# Mutating a minibinder against the DUF3786 domain-containing protein of Paeniclostridium sordellii

Target sequence: IRFLINGIYKNQTNIYLSYKETAGGYVYYSNFKSRTIKPFINRYKDNCDLLKKHMEKIKAEKLDMGDISYKVSFLNEVYVVFILWYGDEEFEAEGNILFDSNINSYFNAEDLAVIPDIILNNLK

Starting binder sequence: SDSEQEEFVREYAESLAFFAGPDVRDVAIFAILFVFKIANGEADDGDEEELAKKLSGLSDLAKRAVLILMRFTSPELERAARAASQ

Predicted structure:
């Protein structure tokens, strides 16, 4: 058992950071967006019921952000928020992926980018 | 204790396999135990080679998932990685 886990503050902060706001995230953001945010939007923008079904299957927590949003617990260590804003006649659909700020104690930007990719791959 | 350690290893490996696929479970177990061997000064070149072989059998995404998990089980590696990223 990791004895430093017992000494590390693991609680969620419920303060969410965009990838750009993470250490080094601004530099890597273009790759992050193309690997994660864009596929997420494209997959679900026209099928929110599918998003709901997929997120409920992994027991994600529904949040009240954007038009539809969910928080995913990854290994009870990292908490990732997926947000979708539906499109209409005036605006294309948008989306974002946020992280609970507790990740500042665990990850650099390159490693952090992998986690939403893993989650999205599981949402099939 | 040893039974608590085994339960920890199993729980983390199953959680990772849930997200990254069943192929990852046994590799994750080996990887966590390898981290414990390093911490105890018990790892050798054969262990490292076997881990590399097991990782090479995984997709890139699954391999990265196992490496992230190893970071959660090694406070020294986690601390060093965090310092290097600043």
């Amino acid at each position: 058992i990791r004895f430093l886990i017992n000494g590390i503050y693991k609680n969620q902060t419920n303060i969410y950071l965009s990838y750009k706001e993470t250490a080094g995230g601004y530099v890597y953001y273009s790759n992050f967006k193309s690997r994660t945010i864009k596929p997420f939007i494209n997959r679900y923008k026209d099928n929110c019921d599918l998003l709901k079904k997929h997120m409920e299957k992994i027991k994600a927590e529904k949040l009240d952000m954007g038009d539809i949003s969910y928080k995913v617990s990854f290994l009870n260590e990292v908490y990732v928020v997926f947000i979708l804003w539906y499109g209409d006649e005036e605006f294309e659909a948008e989306g974002n992926i946020l992280f609970d700020s507790n990740i500042n104690s665990y990850f650099n930007a390159e490693d952090l980018a992998v986690i939403p990719d893993i989650i999205l791959n599981n949402l099939k | 204790s040893d039974s608590e350690q085994e339960e920890f290893v199993r729980e983390y490996a199953e959680s990772l396999a849930f997200f990254a696929g069943p192929d990852v479970r046994d590799v994750a177990i080996f990887a966590i135990l390898f981290v414990f061997k390093i911490a105890n000064g018990e790892a050798d070149d054969g262990d490292e080679e076997e881990l590399a072989k097991k990782l090479s059998g995984l997709s890139d995404l699954a391999k990265r998932a196992v490496l992230i998990l190893m970071r959660f089980t090694s406070p020294e590696l986690e601390r060093a990685a965090r310092a290097a990223s600043q």

All structures and outcomes here come from computation, and none has been confirmed by experiment.

## Round 1: E4R and F36D

Predicted binding strength for the E4R/F36D variant seems about level with the starting design, which remains the working design. E4R reverses a charge in binder helix 1, and F36D replaces an aromatic ring with an acid in helix 2. Neither design settles reliably onto the target, so there are no contacts to compare.

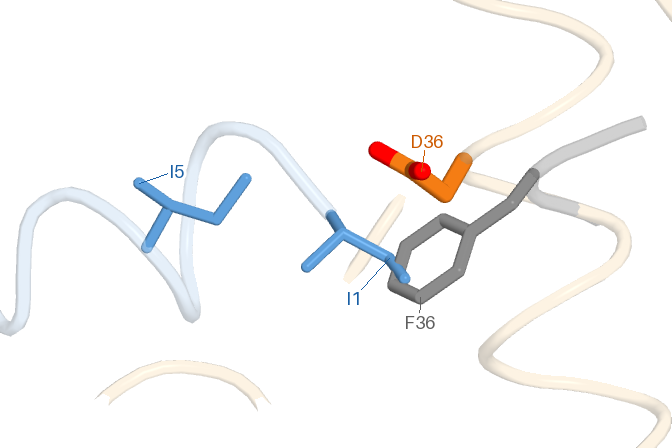
F36D near target I1 and I5, with the old side chain in gray, the new one in orange and target residues in blue. The close-ups each come from a single predicted structure, whose polar contacts are dashed; the description keeps to bonds found in a majority of the models.

## Round 2: L69F and S74V

The L69F and S74V changes are roughly neutral for predicted binding. Both add hydrophobic bulk to binder helix 4, but the binder's position on the target stays uncertain. Neither is kept.

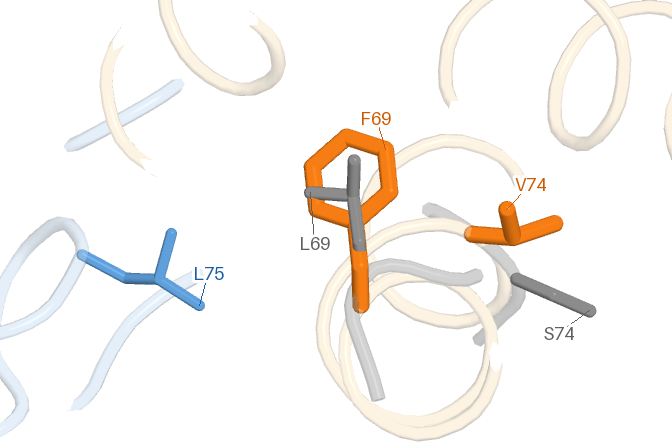
L69F and S74V, with target L75.

## Round 3: F18N, F72N and S74G

Applied to this binder, F18N, F72N and S74G are predicted to be detrimental to binding. Two rings give way to small amides, and helix 4 gains a glycine. Less hydrophobic surface and a floppier helix are plausible costs, though no dependable contacts are available to show this. We drop all three.

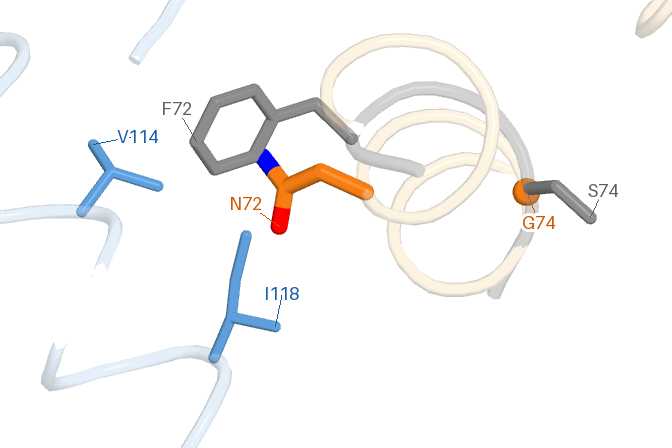
F72N and S74G with target V114 and I118, the old binder laid onto the new pose.

## Round 4: I68V and F72M

The I68V/F72M mutant is expected to bind less avidly than the working design. Both helix 4 positions stay hydrophobic, but one shrinks and the other loses its ring. With the binding mode still unresolved, contacts cannot explain the drop, and the pair is discarded.

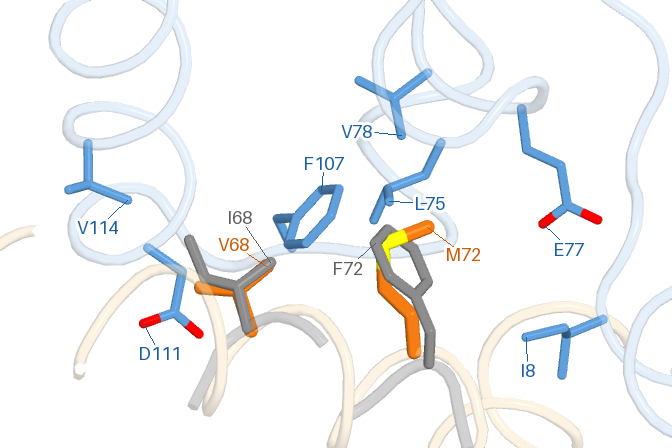
F72M and I68V among target L75, V78, F107 and V114.

## Round 5: R79D and S85A

If we introduce R79D and S85A, predicted binding holds about steady. These reverse a charge and remove a hydroxyl toward the end of helix 4. Neither new residue touches the target consistently, and we stay with the starting sequence.

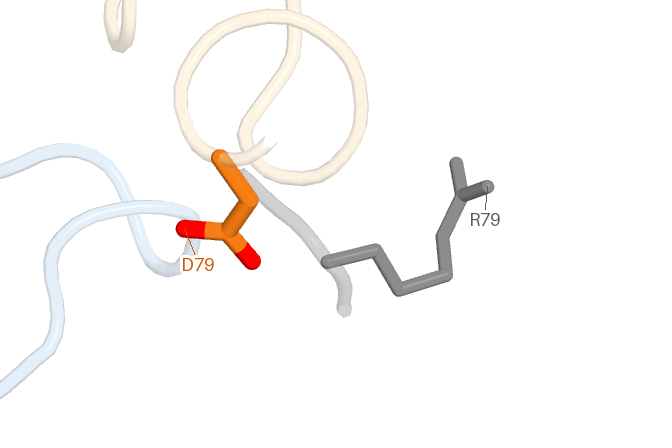
R79D, with the old binder laid onto the new pose and no target residue close enough to draw.

## Round 6: F18Q and P75A

Computed binding strength for the F18Q/P75A variant seems higher than for the working design, and we keep both mutations. The binder now takes up a defined position, with its A75 against target Y106, while Q18 in helix 1 makes no lasting contact.

Proline lacks a backbone NH and tends to disrupt a helix, so alanine may help helix 4 present a regular face to the target. That is an inference, since the two mutations arrive together.

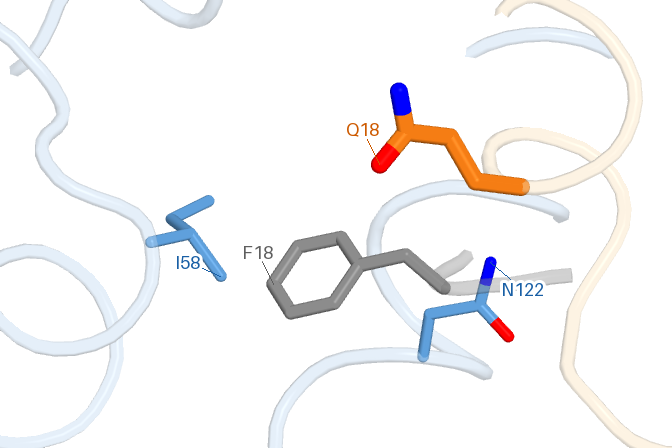
F18Q, with target I58 and N122.

## Round 7: F8I and F72I

The F8I and F72I changes are about neutral for predicted binding. Binder F8 rests against target I1, R2 and I5, whereas I8 only grazes I1. Binder F72 covers target L75, Y106 and F107, while I72 keeps F107 and picks up E77.

The binder shifts, and its F19 loses target L75 and N76 while its A80 loses target L4. These losses do not explain the level result. The working design keeps both phenylalanines.

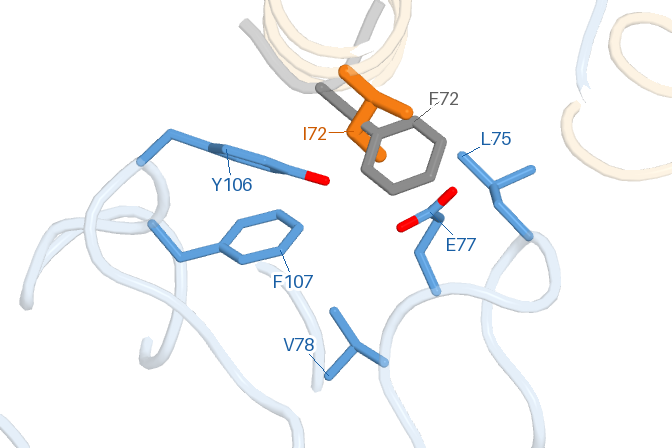
F72I among target L75, E77, V78, Y106 and F107.

## Round 8: A75S and R79Y

Applied to this binder, A75S and R79Y are predicted to be severely detrimental to binding. In the working design, both helix 4 residues lie against target Y106, and R79 also hydrogen-bonds to it. The variant no longer docks reliably.

Serine is more polar and less helix-friendly than alanine, and tyrosine lacks arginine's charge and flexibility. Either could disturb this patch, and neither is kept.

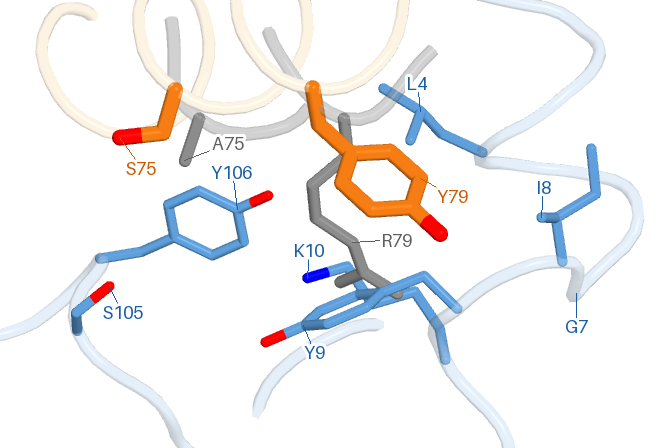
R79Y and A75S near target Y9, K10, S105 and Y106.

## Round 9: E4D and L61R

The E4D/L61R mutant is expected to bind more avidly and becomes the working design. Binder L61, in helix 4, lies against target D117 and N121, a polar setting for leucine. R61 suits it chemically, forming a salt bridge with D117 and a hydrogen bond to N121 while also touching I118.

In helix 1, E4 has no regular partner, but the shorter D4 meets target I1 and R2 and hydrogen-bonds to the R2 backbone. Elsewhere, binder E11 gains a hydrogen bond to target N76, Y12 reaches target L75, and F19 trades target L75 and N76 for V72. Both mutations may contribute.

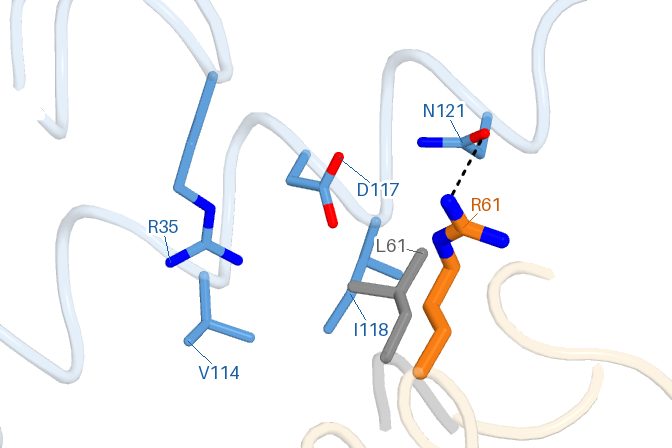
L61R beside target D117, I118 and N121.

## Round 10: D2S, E11T and S15L

If we introduce D2S, E11T and S15L, the predictions show tighter binding, so all three helix 1 mutations carry forward. Binder S15 touches target L75, and the larger L15 covers both L75 and N76. Leucine against leucine plausibly buries more hydrophobic surface.

T11 gives up E11's hydrogen bond to target N76 and only brushes it, while position 2 has no consistent contact either way. Binder F72 also gains target V78. S15L has the clearest rationale, but it is not tested alone.

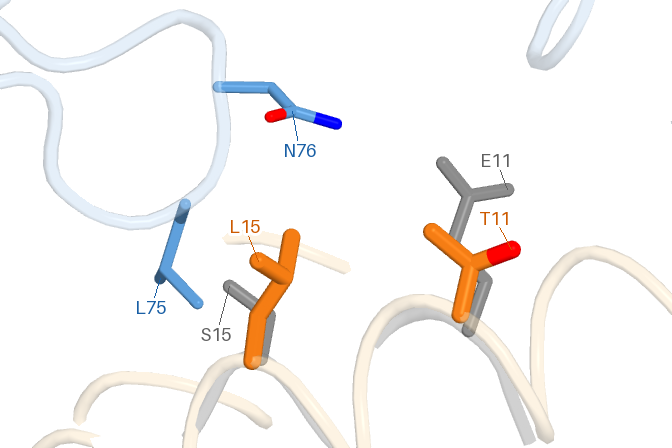
S15L and E11T, with target L75 and N76.

## Round 11: A65Y, R71K and R79H

Predicted binding strength for the A65Y/R71K/R79H variant seems far lower than for the working design, and we discard it. Before the change, binder A65 touches target I118, R71 lies along Y106 and F107 with a salt bridge to D111, and R79 now hydrogen-bonds to N11.

Afterward the binder has no dependable placement. Tyrosine may crowd the space that alanine fills, lysine lacks arginine's broad, flat tip, and histidine has less reach. Their shares of the damage cannot be separated.

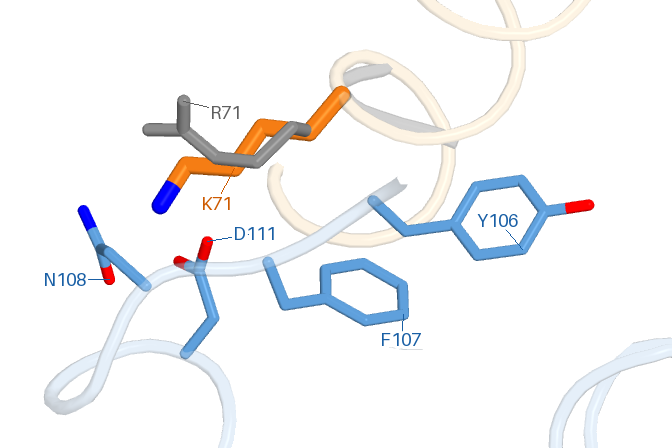
R71K with target Y106, F107 and D111, the variant laid onto the earlier design's pose.

## Round 12: I68K and L69Y

The I68K and L69Y changes badly hurt predicted binding and are dropped. Binder I68 nestles among target F107, D111, V114 and I115, and binder L69 touches target L75. The variant loses any well-defined binding mode.

Even with D111 nearby, this patch is mostly hydrophobic, so burying a lysine there is probably costly. Tyrosine's extra bulk next door could add to the trouble.

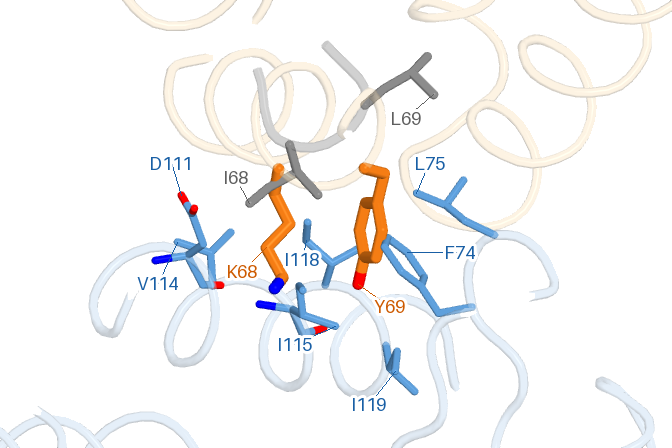
I68K and L69Y near target L75, D111, V114 and I115, the variant laid onto the earlier design's pose.

## Round 13: F72R and R79H

Applied to this binder, F72R and R79H are predicted to be highly detrimental to binding. Binder F72 now sits among target L75, E77, V78, Y106 and F107, and R79 hydrogen-bonds to target N11. With both replaced, the docking becomes unreliable.

Arginine could in principle pair with E77, but the other neighbors probably favor a hydrophobic group. R79H also appears in round 11, so F72R cannot take the blame alone. We keep neither.

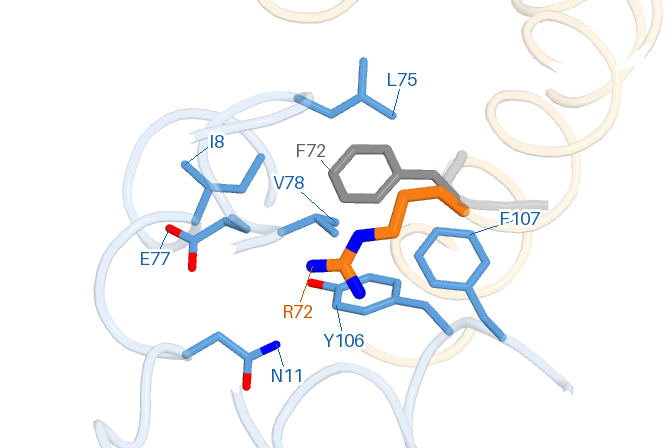
F72R among target L75, E77, V78, Y106 and F107, the variant laid onto the earlier design's pose.

## Round 14: R61W and L69I

The R61W/L69I mutant is expected to bind much less avidly than the working design, which stays unchanged. Binder W61 leans on target I118 and N121, but arginine's salt bridge to D117 and hydrogen bond to N121 are gone. Binder I69 touches target L75, as leucine does.

Binder R79 also slips off target N11, and binder E76 approaches the like-charged target E77. Together with round 9, this suggests that position 61 benefits more from charge pairing than from hydrophobic bulk, although L69I may contribute.

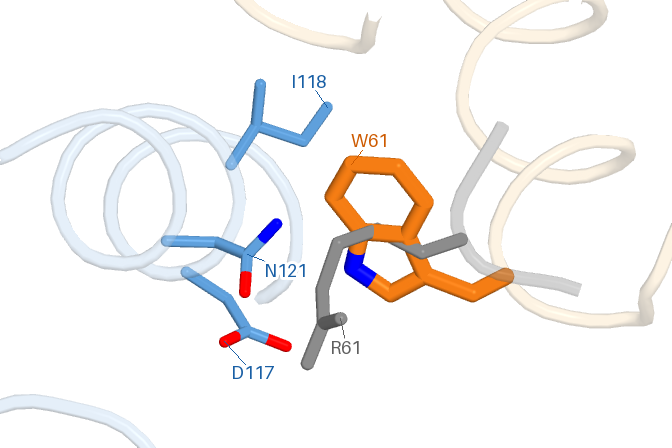
R61W beside target D117, I118 and N121.

## Round 15: F19L and R79Y

If we introduce F19L and R79Y, predicted binding becomes much looser, and we set both aside. Binder F19, in helix 1, spans target V72, F74, I119 and N122. L19 keeps V72 and F74 and gains I58 and a backbone hydrogen bond to N122, but loses I119. Y79 gives up the hydrogen bond to target N11 and only skims Y106.

Binder I68 also loses target I115, and R71 loses its packing against F107 and D111, suggesting that helix 4 seats less well. Every variant with an aromatic residue at 79 fares badly in the predictions, though each carries other mutations.

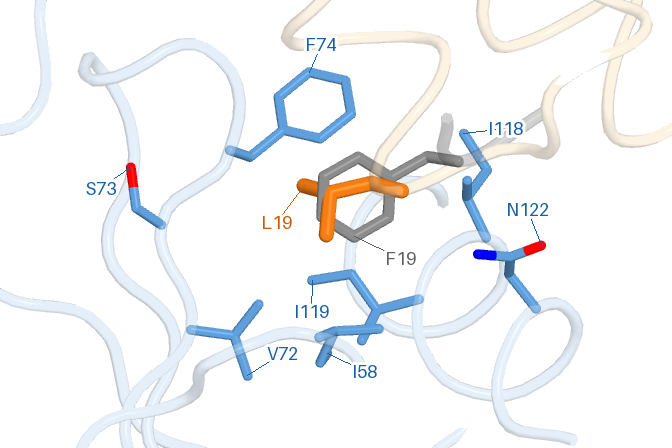
F19L among target I58, V72, F74, I119 and N122.

## Round 16: Q18F and A83L

Computed binding strength for the Q18F/A83L variant seems higher than for the working design, so it takes over. Binder F18 keeps the backbone hydrogen bond that Q18 now makes to target N122 and adds contact with I58. Near the end of helix 4, A83 touches only target F3, while L83 also reaches Y9. Both plausibly add hydrophobic burial.

Binder R79 switches its hydrogen bond from target N11 to the Y9 backbone. Binder E76 again nears target E77, so that pairing seems tolerable. Since Q18F restores the original residue, P75A looks the likelier source of the round 6 gain.

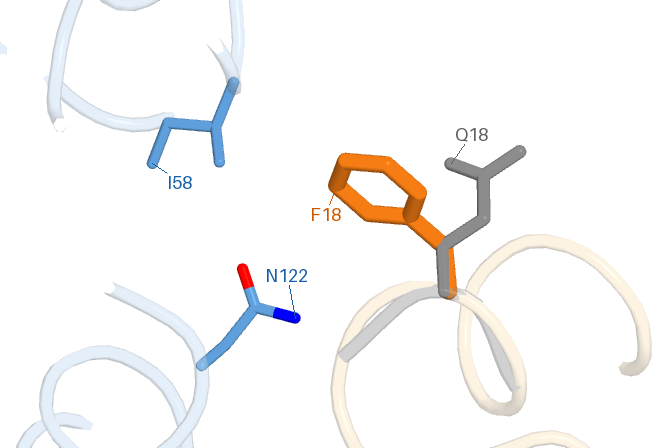
Q18F, with target I58 and N122.

## Round 17: Y12Q, L33R and A81R

The Y12Q, L33R and A81R changes hurt predicted binding and are not kept. Binder Y12, in helix 1, lies against target L75 and N76, which Q12 only grazes. Binder L77 also loses target I1.

Positions 33 and 81 make no consistent target contact before or after. Losing the ring is the most visible cause, though the arginines could affect the binder's own fold.

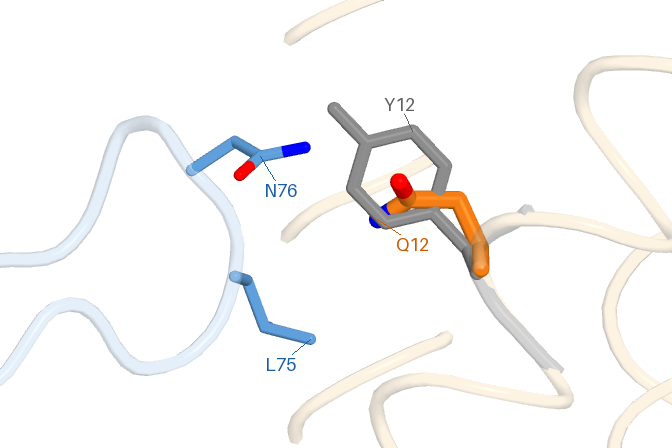
Y12Q, with target L75 and N76.

## Round 18: Y12Q and L16I

Applied to this binder, Y12Q and L16I are predicted to be detrimental to binding, and the working design stands. Q12 again makes only slight contact with target L75 and N76. Binder I16 meets target F74 more fully than L16 does, while binder E76 moves away from target L4 and E77.

Two losses sharing Y12Q suggest that this target loop prefers tyrosine's broad ring, although the mutation is never isolated.

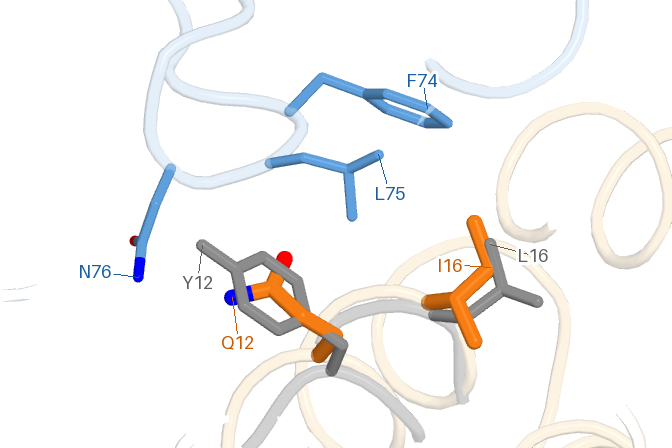
Y12Q and L16I, with target F74, L75 and N76.

## The final design

The best design overall comes from round 16. It carries D2S, E4D, E11T, S15L, L61R, P75A and A83L, and is predicted to bind far better than the start, with a confidently modelled interface.

Final binder sequence: SSSDQEEFVRTYAELLAFFAGPDVRDVAIFAILFVFKIANGEADDGDEEELAKKLSGLSDRAKRAVLILMRFTSAELERAARLASQ

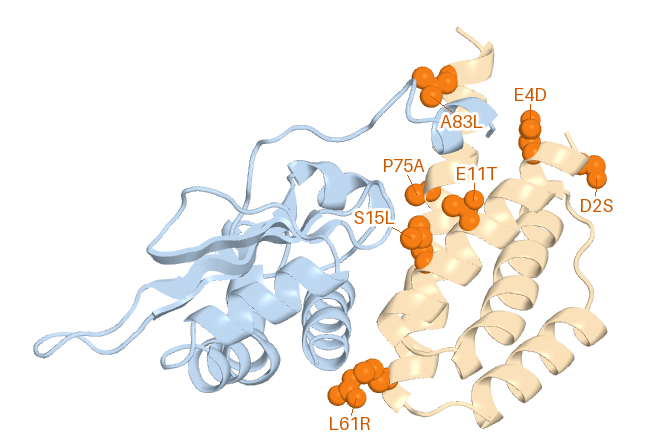
The final complex, with the target in pale blue, the binder in pale orange and side chains that differ from the start as orange spheres.

## What this target wants from a binder

The predictions favor a hydrophobic face built from binder helices 1 and 4. In helix 4, I68 fits against target F107, V114 and I115, and F72 against L75, V78, Y106 and F107, though isoleucine at 72 is tolerated in round 7. A small, helix-friendly A75 sits on target Y106, and L83 reaches target F3 and Y9. In helix 1, Y12 and L15 cover target L75, F18 meets I58, and F19 spans V72, F74 and I119. Binder D4 and F8 meet the target's N-terminal residues.

Around that face, the predictions favor three binder arginines paired with target acids: R61 with D117, R71 with D111 and R79 with E77. R61 and R79 also hydrogen-bond to target N121 and the Y9 backbone, respectively.

They disfavor designs with positive charge at binder 68 or 72, aromatic replacements at 61, 65 or 79, proline or serine at 75, or the loss of the ring at 12 or 19. Because every round combines mutations, these preferences for individual positions remain inferences.